User: A leucine on the target's last strand sits at the heart of this site, flanked by a helix and a loop. The target is a universal stress protein from Rubritalea, or possibly one domain of it.

Target: MKTIVVAIDFSHGTERILKAASKLAKVLQEHVYLVHVIDDTPLYTMYGMYPEEIPAMAEYRELASERAKLKMEEAKTSLEGMGVAVVSEVLDGQPQAAIMDFAAKVATDMVIVGTHGHSAIGSVLMGSVASGLVRQAKVPVLVVPCEN

Starting minibinder: VILRRSAGSNKKAKRYLKRAKEVAKVLLEFGIDFIIVINIHSDDDDEEFDEYIERSIEEFAEILSNYDDDVYFFDDDDKKEYEPKN

Co-folded model of the target and the binder:
């Protein structure tokens, strides 16, 4: 059975992405891999400080990770409520690379991402994650416009 | 729909084009706004594959004919943007 990889960032555009994914998955009788990437670029590493020297920063990152996991469960439950079979994954690293690696791992033929708006036809429409995927993906990329 | 062309295997590209047409039909039926980008990988001297690409562009145009969407083709070998003919 074919699968669709759906990448979300929990912005207000996530609802549109989930609705598009549910329509596709139901009509095409496919499973959804719902993914989110925690961008863990360590700001304190760039400043030459250890995590123990910045306890509030380490605590913020850990709290953000727990919030991402909770939001992922909400999104998964939402898709399951629409009648879609879902497997969810929280990935770590640089978002573009992590999404591309995961899509290759599960051998998907489609990756769904959102954007923050529309731009001129024939150009990259979105932020750095979606832009990188569009330029470098080895599989089709479906971009769902997220802001009107 | 945006198509990009670059060097690579054309067997996967044919499968991805079929996939994209299938997906486009579903999304148009539900009135969902979308952009599909496909990076096509082929040799420049594959005449049969070039004809397949042109035919796929025509099929996308036919699928989109009753909607306000267009097909765009990019050729990375020239680093030029191609626009669909209207």
């Amino acid at each position: 059975m074919k699968t669709i990889v759906v990448a979300i960032d929990f912005s207000h555009g996530t609802e549109r992405i989930l609705k598009a994914a549910s329509k596709l998955a139901k009509v095409l009788q496919e499973h959804v891999y719902l993914v989110h990437v925690i961008d863990d670029t360590p700001l304190y590493t760039m400043y030459g400080m250890y995590p123990e020297e910045i306890p509030a920063m380490a605590e913020y990152r850990e709290l953000a990770s727990e919030r991402a996991k909770l939001k992922m469960e909400e999104a998964k439950t939402s898709l399951e409520g629409m009648g879609v079979a879902v497997v969810s994954e929280v990935l770590d690293g640089q978002p573009q690379a992590a999404i591309m690696d995961f899509a290759a791992k599960v051998a998907t033929d489609m990756v769904i991402v959102g954007t923050h708006g529309h731009s001129a036809i024939g150009s990259v429409l979105m932020g750095s994650v979606a832009s990188g995927l569009v330029r470098q993906a080895k599989v089709p990329v479906l971009v769902v416009p997220c802001e009107n | 729909v945006i198509l990009r062309r670059s060097a690579g295997s054309n067997k996967k590209a044919k499968r991805y084009l079929k996939r994209a047409k299938e997906v486009a039909k579903v999304l148009l039926e539900f009135g969902i706004d979308f952009i599909i980008v496909i990076n096509i990988h082929s040799d420049d001297d594959d005449e049969e594959f070039d004809e397949y690409i042109e035919r796929s562009i025509e099929e996308f145009a036919e699928i989109l004919s009753n909607y306000d969407d267009d097909v765009y083709f990019f050729d990375d070998d020239d680093k030029k943007e191609y626009e669909p003919k209207n």

What is the evidence here?

Model: Every structure and verdict comes from computed predictions, with no affinity measured. The binder's second strand pairs with the target strand carrying that leucine, Leu142, while its first helix lies against target Leu24 and Val27. Each round's swaps are made on the incumbent, the best binder so far.

User: Take phenylalanine 30 to aspartate with valine 37 to alanine. Phe30 rests on target Lys23 and Val27; Val37 touches target Val134 and pairs with Val141. Better binder or worse?

Model: Neither; it is predicted to stay comparable, so the incumbent remains. Asp30 trades the Val27 contact for a salt bridge to Lys23, and Ala37 keeps both partners.

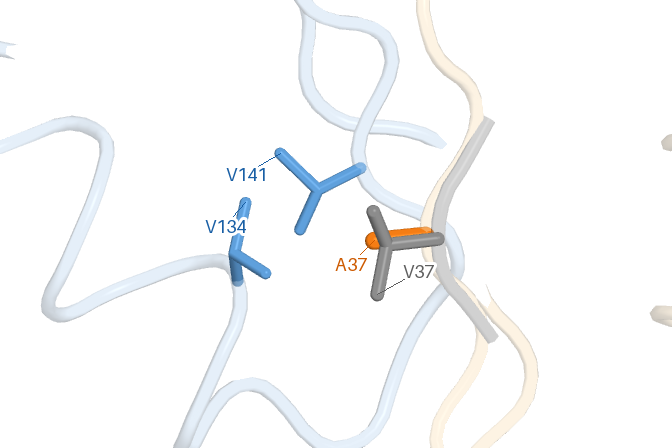
Valine 37 to alanine near target Val134 and Val141, with the old side chain gray, the new orange and target residues blue. The close-ups each come from a single predicted structure, whose polar contacts are dashed; the text counts only contacts that most of the models share.

User: Next, serine 6 to isoleucine and arginine 19 to leucine. Ser6 has no steady contact. Arg19 touches target Asp109, bonds to Glu30 and Thr3's backbone, and sits near Lys2. Gain or loss?

Model: A predicted gain, and both swaps carry forward. Leu19 keeps only Asp109, and Ile6 makes no lasting contact. Relieving repulsion from Lys2 may help, though neither swap is tested alone.

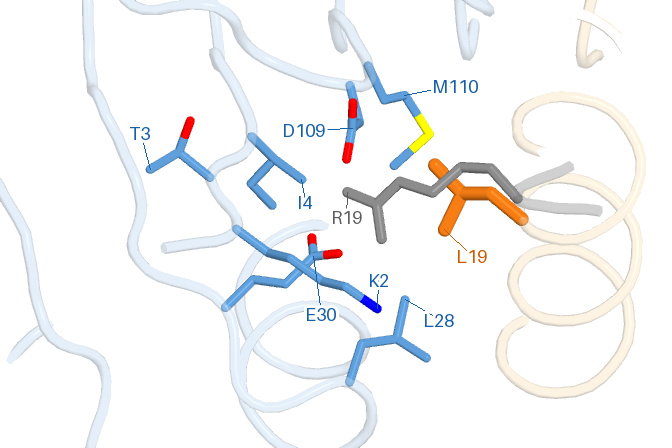
Arginine 19 to leucine near target Lys2, Glu30 and Asp109.

User: Consider leucine 3 to phenylalanine, isoleucine 36 to leucine and valine 37 to asparagine. Leu3 is off the interface, Ile36 meets target Leu142, and Val37 meets Val134 and Val141. True or false: binding stays about equal?

Model: False; it is predicted to bind worse. Leu36 and Asn37 keep those contacts, and Asn37 adds a hydrogen bond to Val134's backbone, so the contacts don't explain the drop.

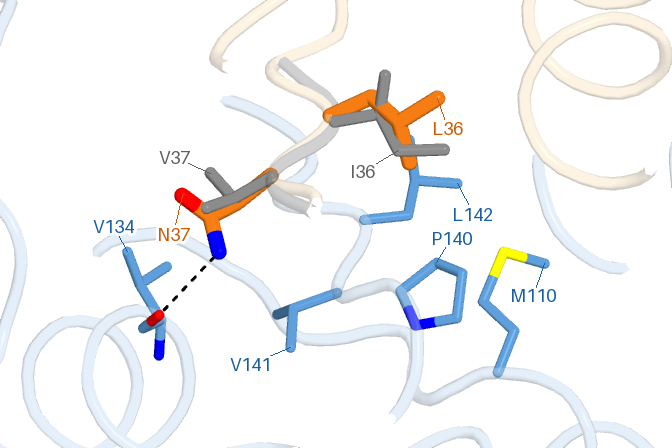
Valine 37 to asparagine and isoleucine 36 to leucine near target Val134, Val141 and Leu142.

User: Try isoleucine 36 to leucine and valine 37 to asparagine again, now with isoleucine 35 to serine. Ile35 pairs with target Val143 through its backbone. Does the fit improve?

Model: Yes, predicted binding improves, and all three join the incumbent. Ser35 preserves the pairing, Asn37 adds a bond to target Val141's backbone, and binder Asn39 gains one to Arg135's. The contrast with the previous round suggests Phe3 hurts, Ser35 helps, or both.

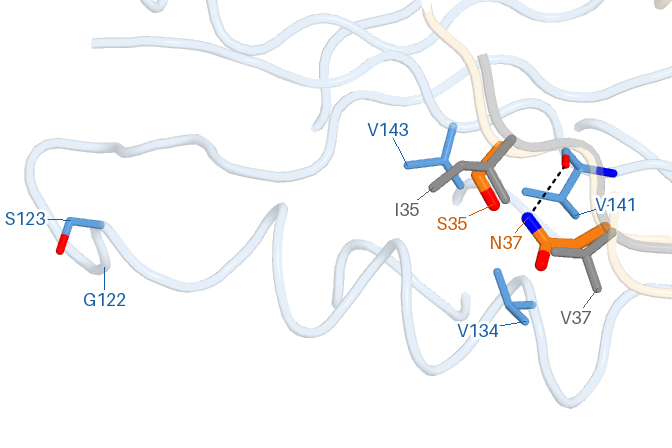
Valine 37 to asparagine and isoleucine 35 to serine near target Val134, Val141 and Val143.

User: Now asparagine 39 to threonine and histidine 41 to tryptophan. Asn39 bonds to the backbone of target Val134, Arg135 and Ala137; His41 leans on target Lys138. Up, down or flat?

Model: Far down, in the prediction. Trp41 still meets Lys138, but Thr39 only grazes the target. Threonine probably cannot replace the amide's hydrogen bonds, though tryptophan may share the blame.

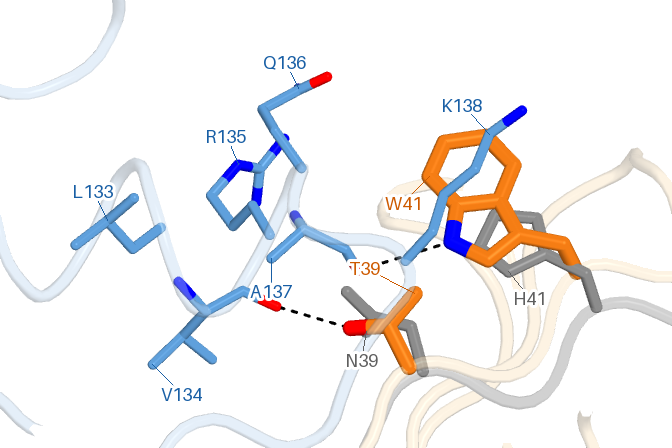
Asparagine 39 to threonine and histidine 41 to tryptophan near target Val134, Ala137 and Lys138.

User: Tyr16 lies against target Asp109, Val139 and Pro140. Does tyrosine 16 to asparagine make a better or worse binder?

Model: A better one, as modelled, and it becomes the incumbent. Asn16 keeps Pro140 and hydrogen-bonds to target Lys138's backbone, while binder Asp33 gains a salt bridge to target Arg16. A small amide seems to suit this loop's exposed backbone better than a ring.

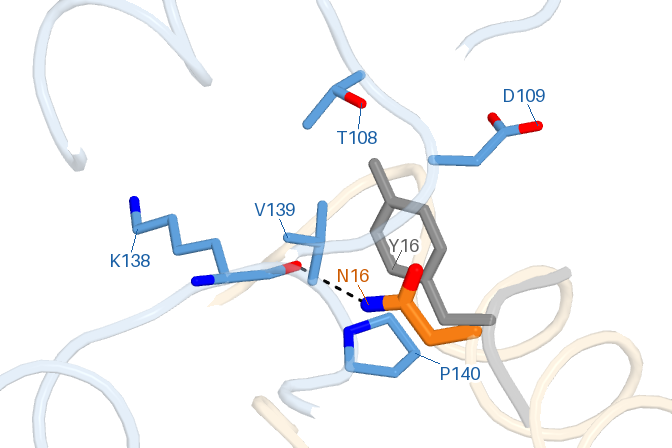
Tyrosine 16 to asparagine near target Asp109, Lys138 and Pro140.

User: What about lysine 12 to arginine with asparagine 39 to serine? Lys12 brushes target Ala107 and Thr108, and Asn39 has its backbone partners. Is affinity gained or lost?

Model: A large loss is expected. Arg12 forms a salt bridge with target Asp109, but Ser39 bonds only to Val134. That again points to the missing amide, without isolating it.

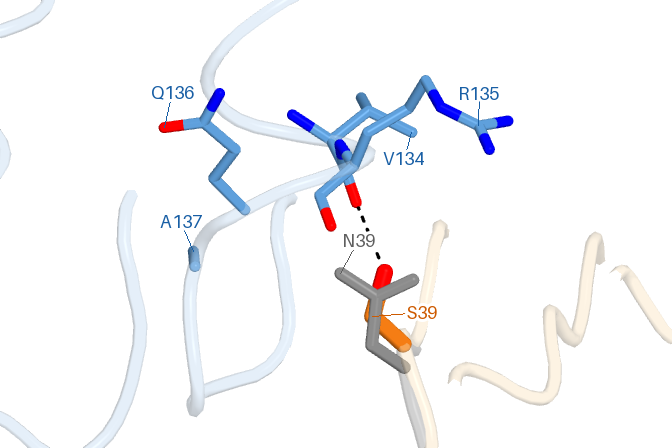
Asparagine 39 to serine near target Val134, Arg135 and Ala137.

User: Take leucine 3 to phenylalanine alone, away from the target. My claim is that binding stays about equal. True?

Model: False; predicted binding is worse. Phe3 has no steady contact either, yet binder Ile38 loses target Pro140. The ring may disturb the binder's own packing.

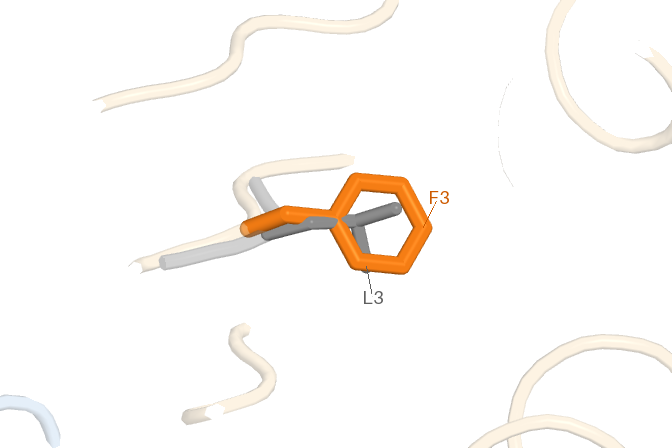
Leucine 3 to phenylalanine, with no target residue close enough to draw.

User: Combine leucine 3 to phenylalanine with valine 26 to isoleucine and histidine 41 to glycine. Val26 touches target Leu24 and Val27; His41 touches Lys138. Is the fit improved?

Model: No, modelled binding worsens sharply. Ile26 also reaches target Leu28, but Gly41 lets go of Lys138, and binder Ile38 and Asn39 lose Pro140 and Arg135, respectively. Flexible glycine may loosen the strand, compounding Phe3's cost.

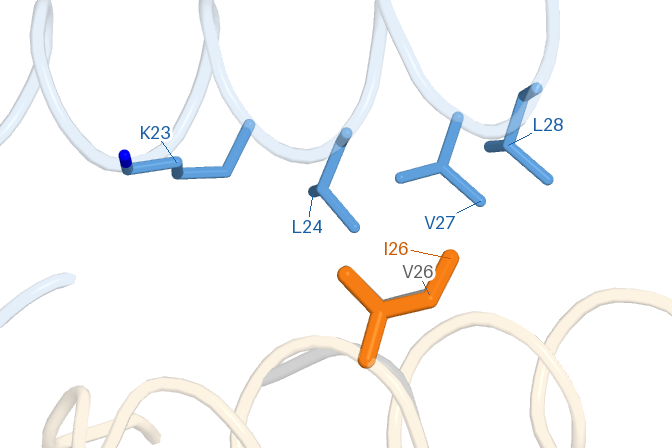
Valine 26 to isoleucine near target Leu24, Val27 and Leu28.

User: Try alanine 7 to lysine and phenylalanine 30 to alanine. Ala7 is off the interface; Phe30 now touches only target Lys23. Up, down or flat?

Model: Predicted flat, so neither is kept. Lys7 stays clear, while Ala30 and now binder Val26 touch Lys23. The ring appears dispensable.

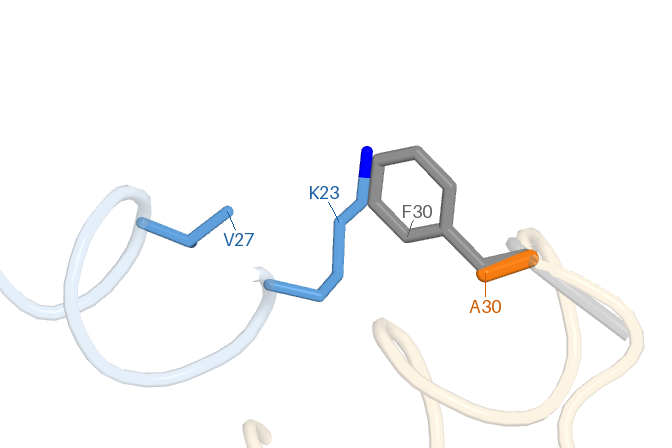
Phenylalanine 30 to alanine near target Lys23 and Val27.

User: Asp70, on the binder's third strand, has no steady contact. Is aspartate 70 to lysine better or worse?

Model: Neither; the prediction is comparable, and the incumbent stays. Lys70 is probably too remote for the charge reversal to matter.

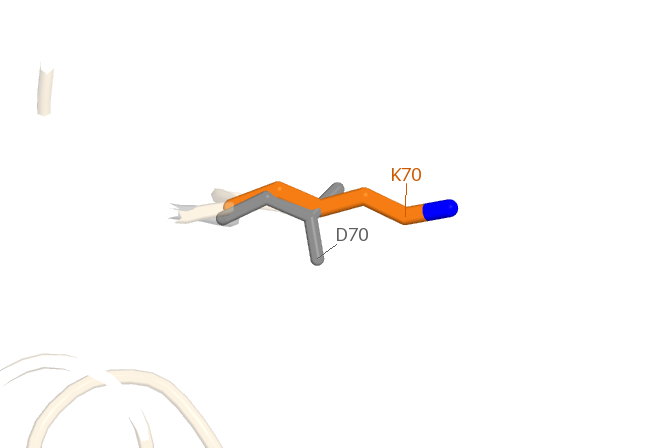
Aspartate 70 to lysine, with no target residue close enough to draw.

User: Pair phenylalanine 30 to alanine, beside target Lys23, with lysine 80 to isoleucine, in a loop off the interface. Gain or loss?

Model: Likely neither; predicted affinity holds, and nothing carries forward. Ala30 again keeps Lys23, and Ile80 finds no partner.

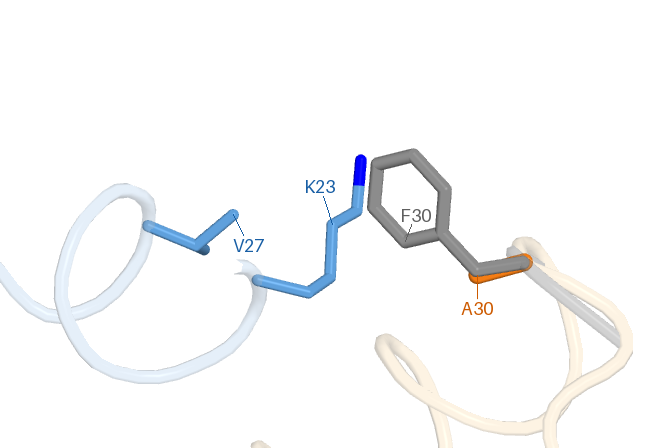
Phenylalanine 30 to alanine beside target Lys23 and Val27.

User: Now phenylalanine 30 to tyrosine, leucine 36 to histidine and histidine 41 to phenylalanine. The old residues touch target Lys23, Leu142 and Lys138, respectively. About equal, true or false?

Model: False; the prediction is far worse, with no reliable placement from which to read contacts. Polar histidine against greasy Leu142 is one suspect, and losing His41 another.

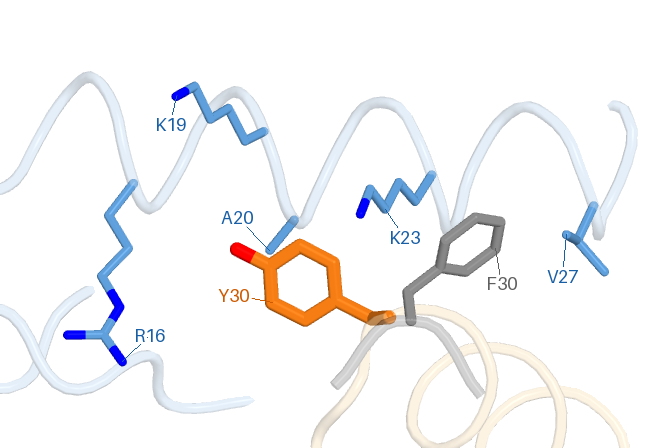
Phenylalanine 30 to tyrosine near target Ala20, Lys23 and Val27.

User: Does leucine 3 to phenylalanine with serine 65 to lysine improve the fit? Neither old residue steadily contacts the target.

Model: No, computed binding worsens. Both new residues stay off the interface, though binder Arg15 gains a bond to target Asp109's backbone. Phe3 is the likely cause, since it hurts alone.

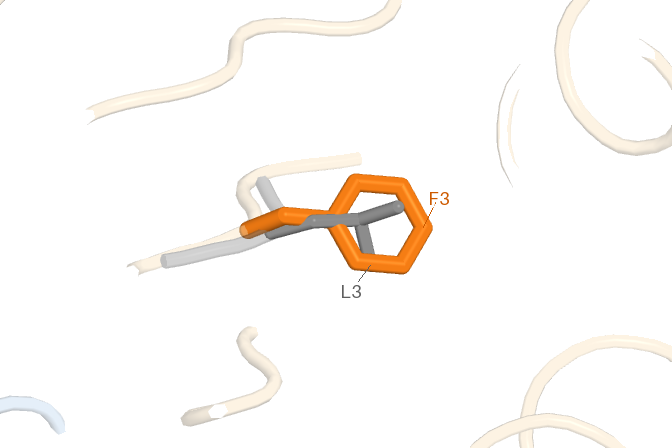
Leucine 3 to phenylalanine, with no target residue near enough to show.

User: Next, alanine 20 to arginine and histidine 41 to tyrosine. The binder's Ala20 has no steady contact, and His41 rests on target Lys138. Up, down or flat?

Model: Predicted far down, with the binder's position uncertain. Every His41 replacement has fared badly, though always alongside other swaps; here Arg20 could also crowd the binder's core.

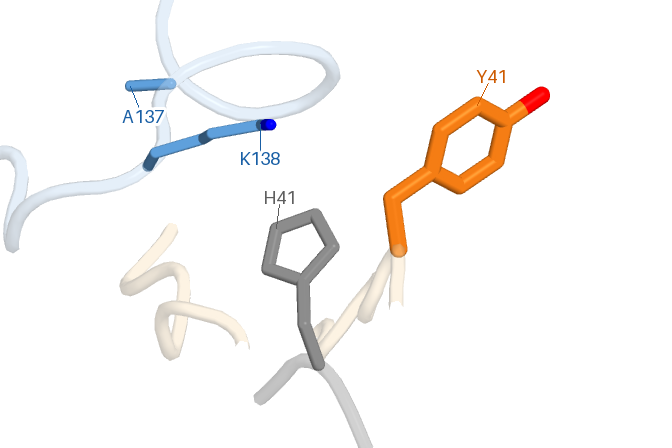
Histidine 41 to tyrosine near target Ala137 and Lys138, with the variant laid onto the earlier design's pose.

User: Phe34 sits against target Leu142. Is phenylalanine 34 to glutamate better or worse?

Model: Far worse, by prediction, and no convincing complex emerges. Putting a charge on this hydrophobic patch probably sacrifices important packing.

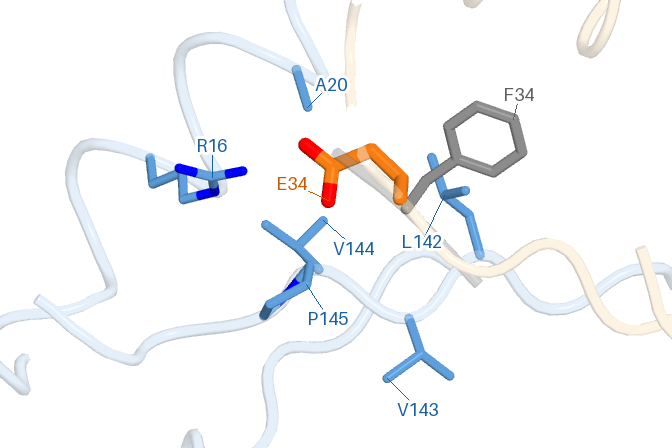
Phenylalanine 34 to glutamate near target Ala20, Leu142 and Val144.

User: Asn10 hydrogen-bonds to target Lys138's backbone. Does asparagine 10 to valine gain or lose affinity?

Model: It is predicted to lose a great deal. Val10 makes no steady contact, and its side chain cannot hydrogen-bond, which likely costs the loop an anchor.

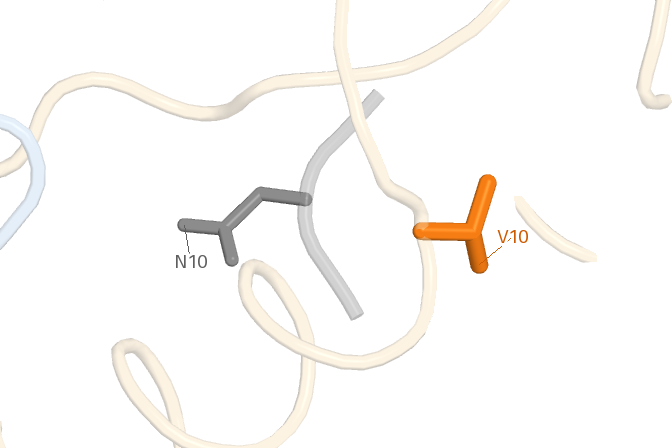
Asparagine 10 to valine, with the old binder laid onto the new pose and no target residue close enough to draw.

User: Which design comes out best?

Model: The incumbent from round six, carrying Ile6, Asn16, Leu19, Ser35, Leu36 and Asn37. Its interface is confidently modelled, and it is predicted to bind far better than the start.

Final binder: VILRRIAGSNKKAKRNLKLAKEVAKVLLEFGIDFSLNINIHSDDDDEEFDEYIERSIEEFAEILSNYDDDVYFFDDDDKKEYEPKN

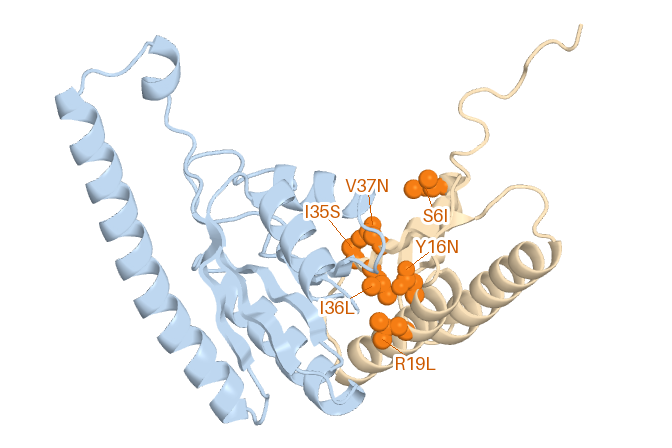
The final complex, target pale blue and binder pale orange, with side chains that differ from the start as orange spheres.

User: So what does this target want?

Model: The predictions favor backbone pairing from binder positions 35 and 37 to target Val143 and Val141, beside a hydrophobic cover for target Leu142, supplied by Leu27, Phe34 and Leu36. Binder Val23 and Val26 extend that cover over target Leu24.

Around target Val134 to Lys138, they favor amides that bond to exposed backbone: binder Asn10, Asn16 and probably Asn39. His41 seems worth keeping, while position 30 tolerates alanine or aspartate.

They disfavor charge at binder position 34, valine at 10, shorter side chains at 39, and phenylalanine at 3, even though that last position lies off the interface.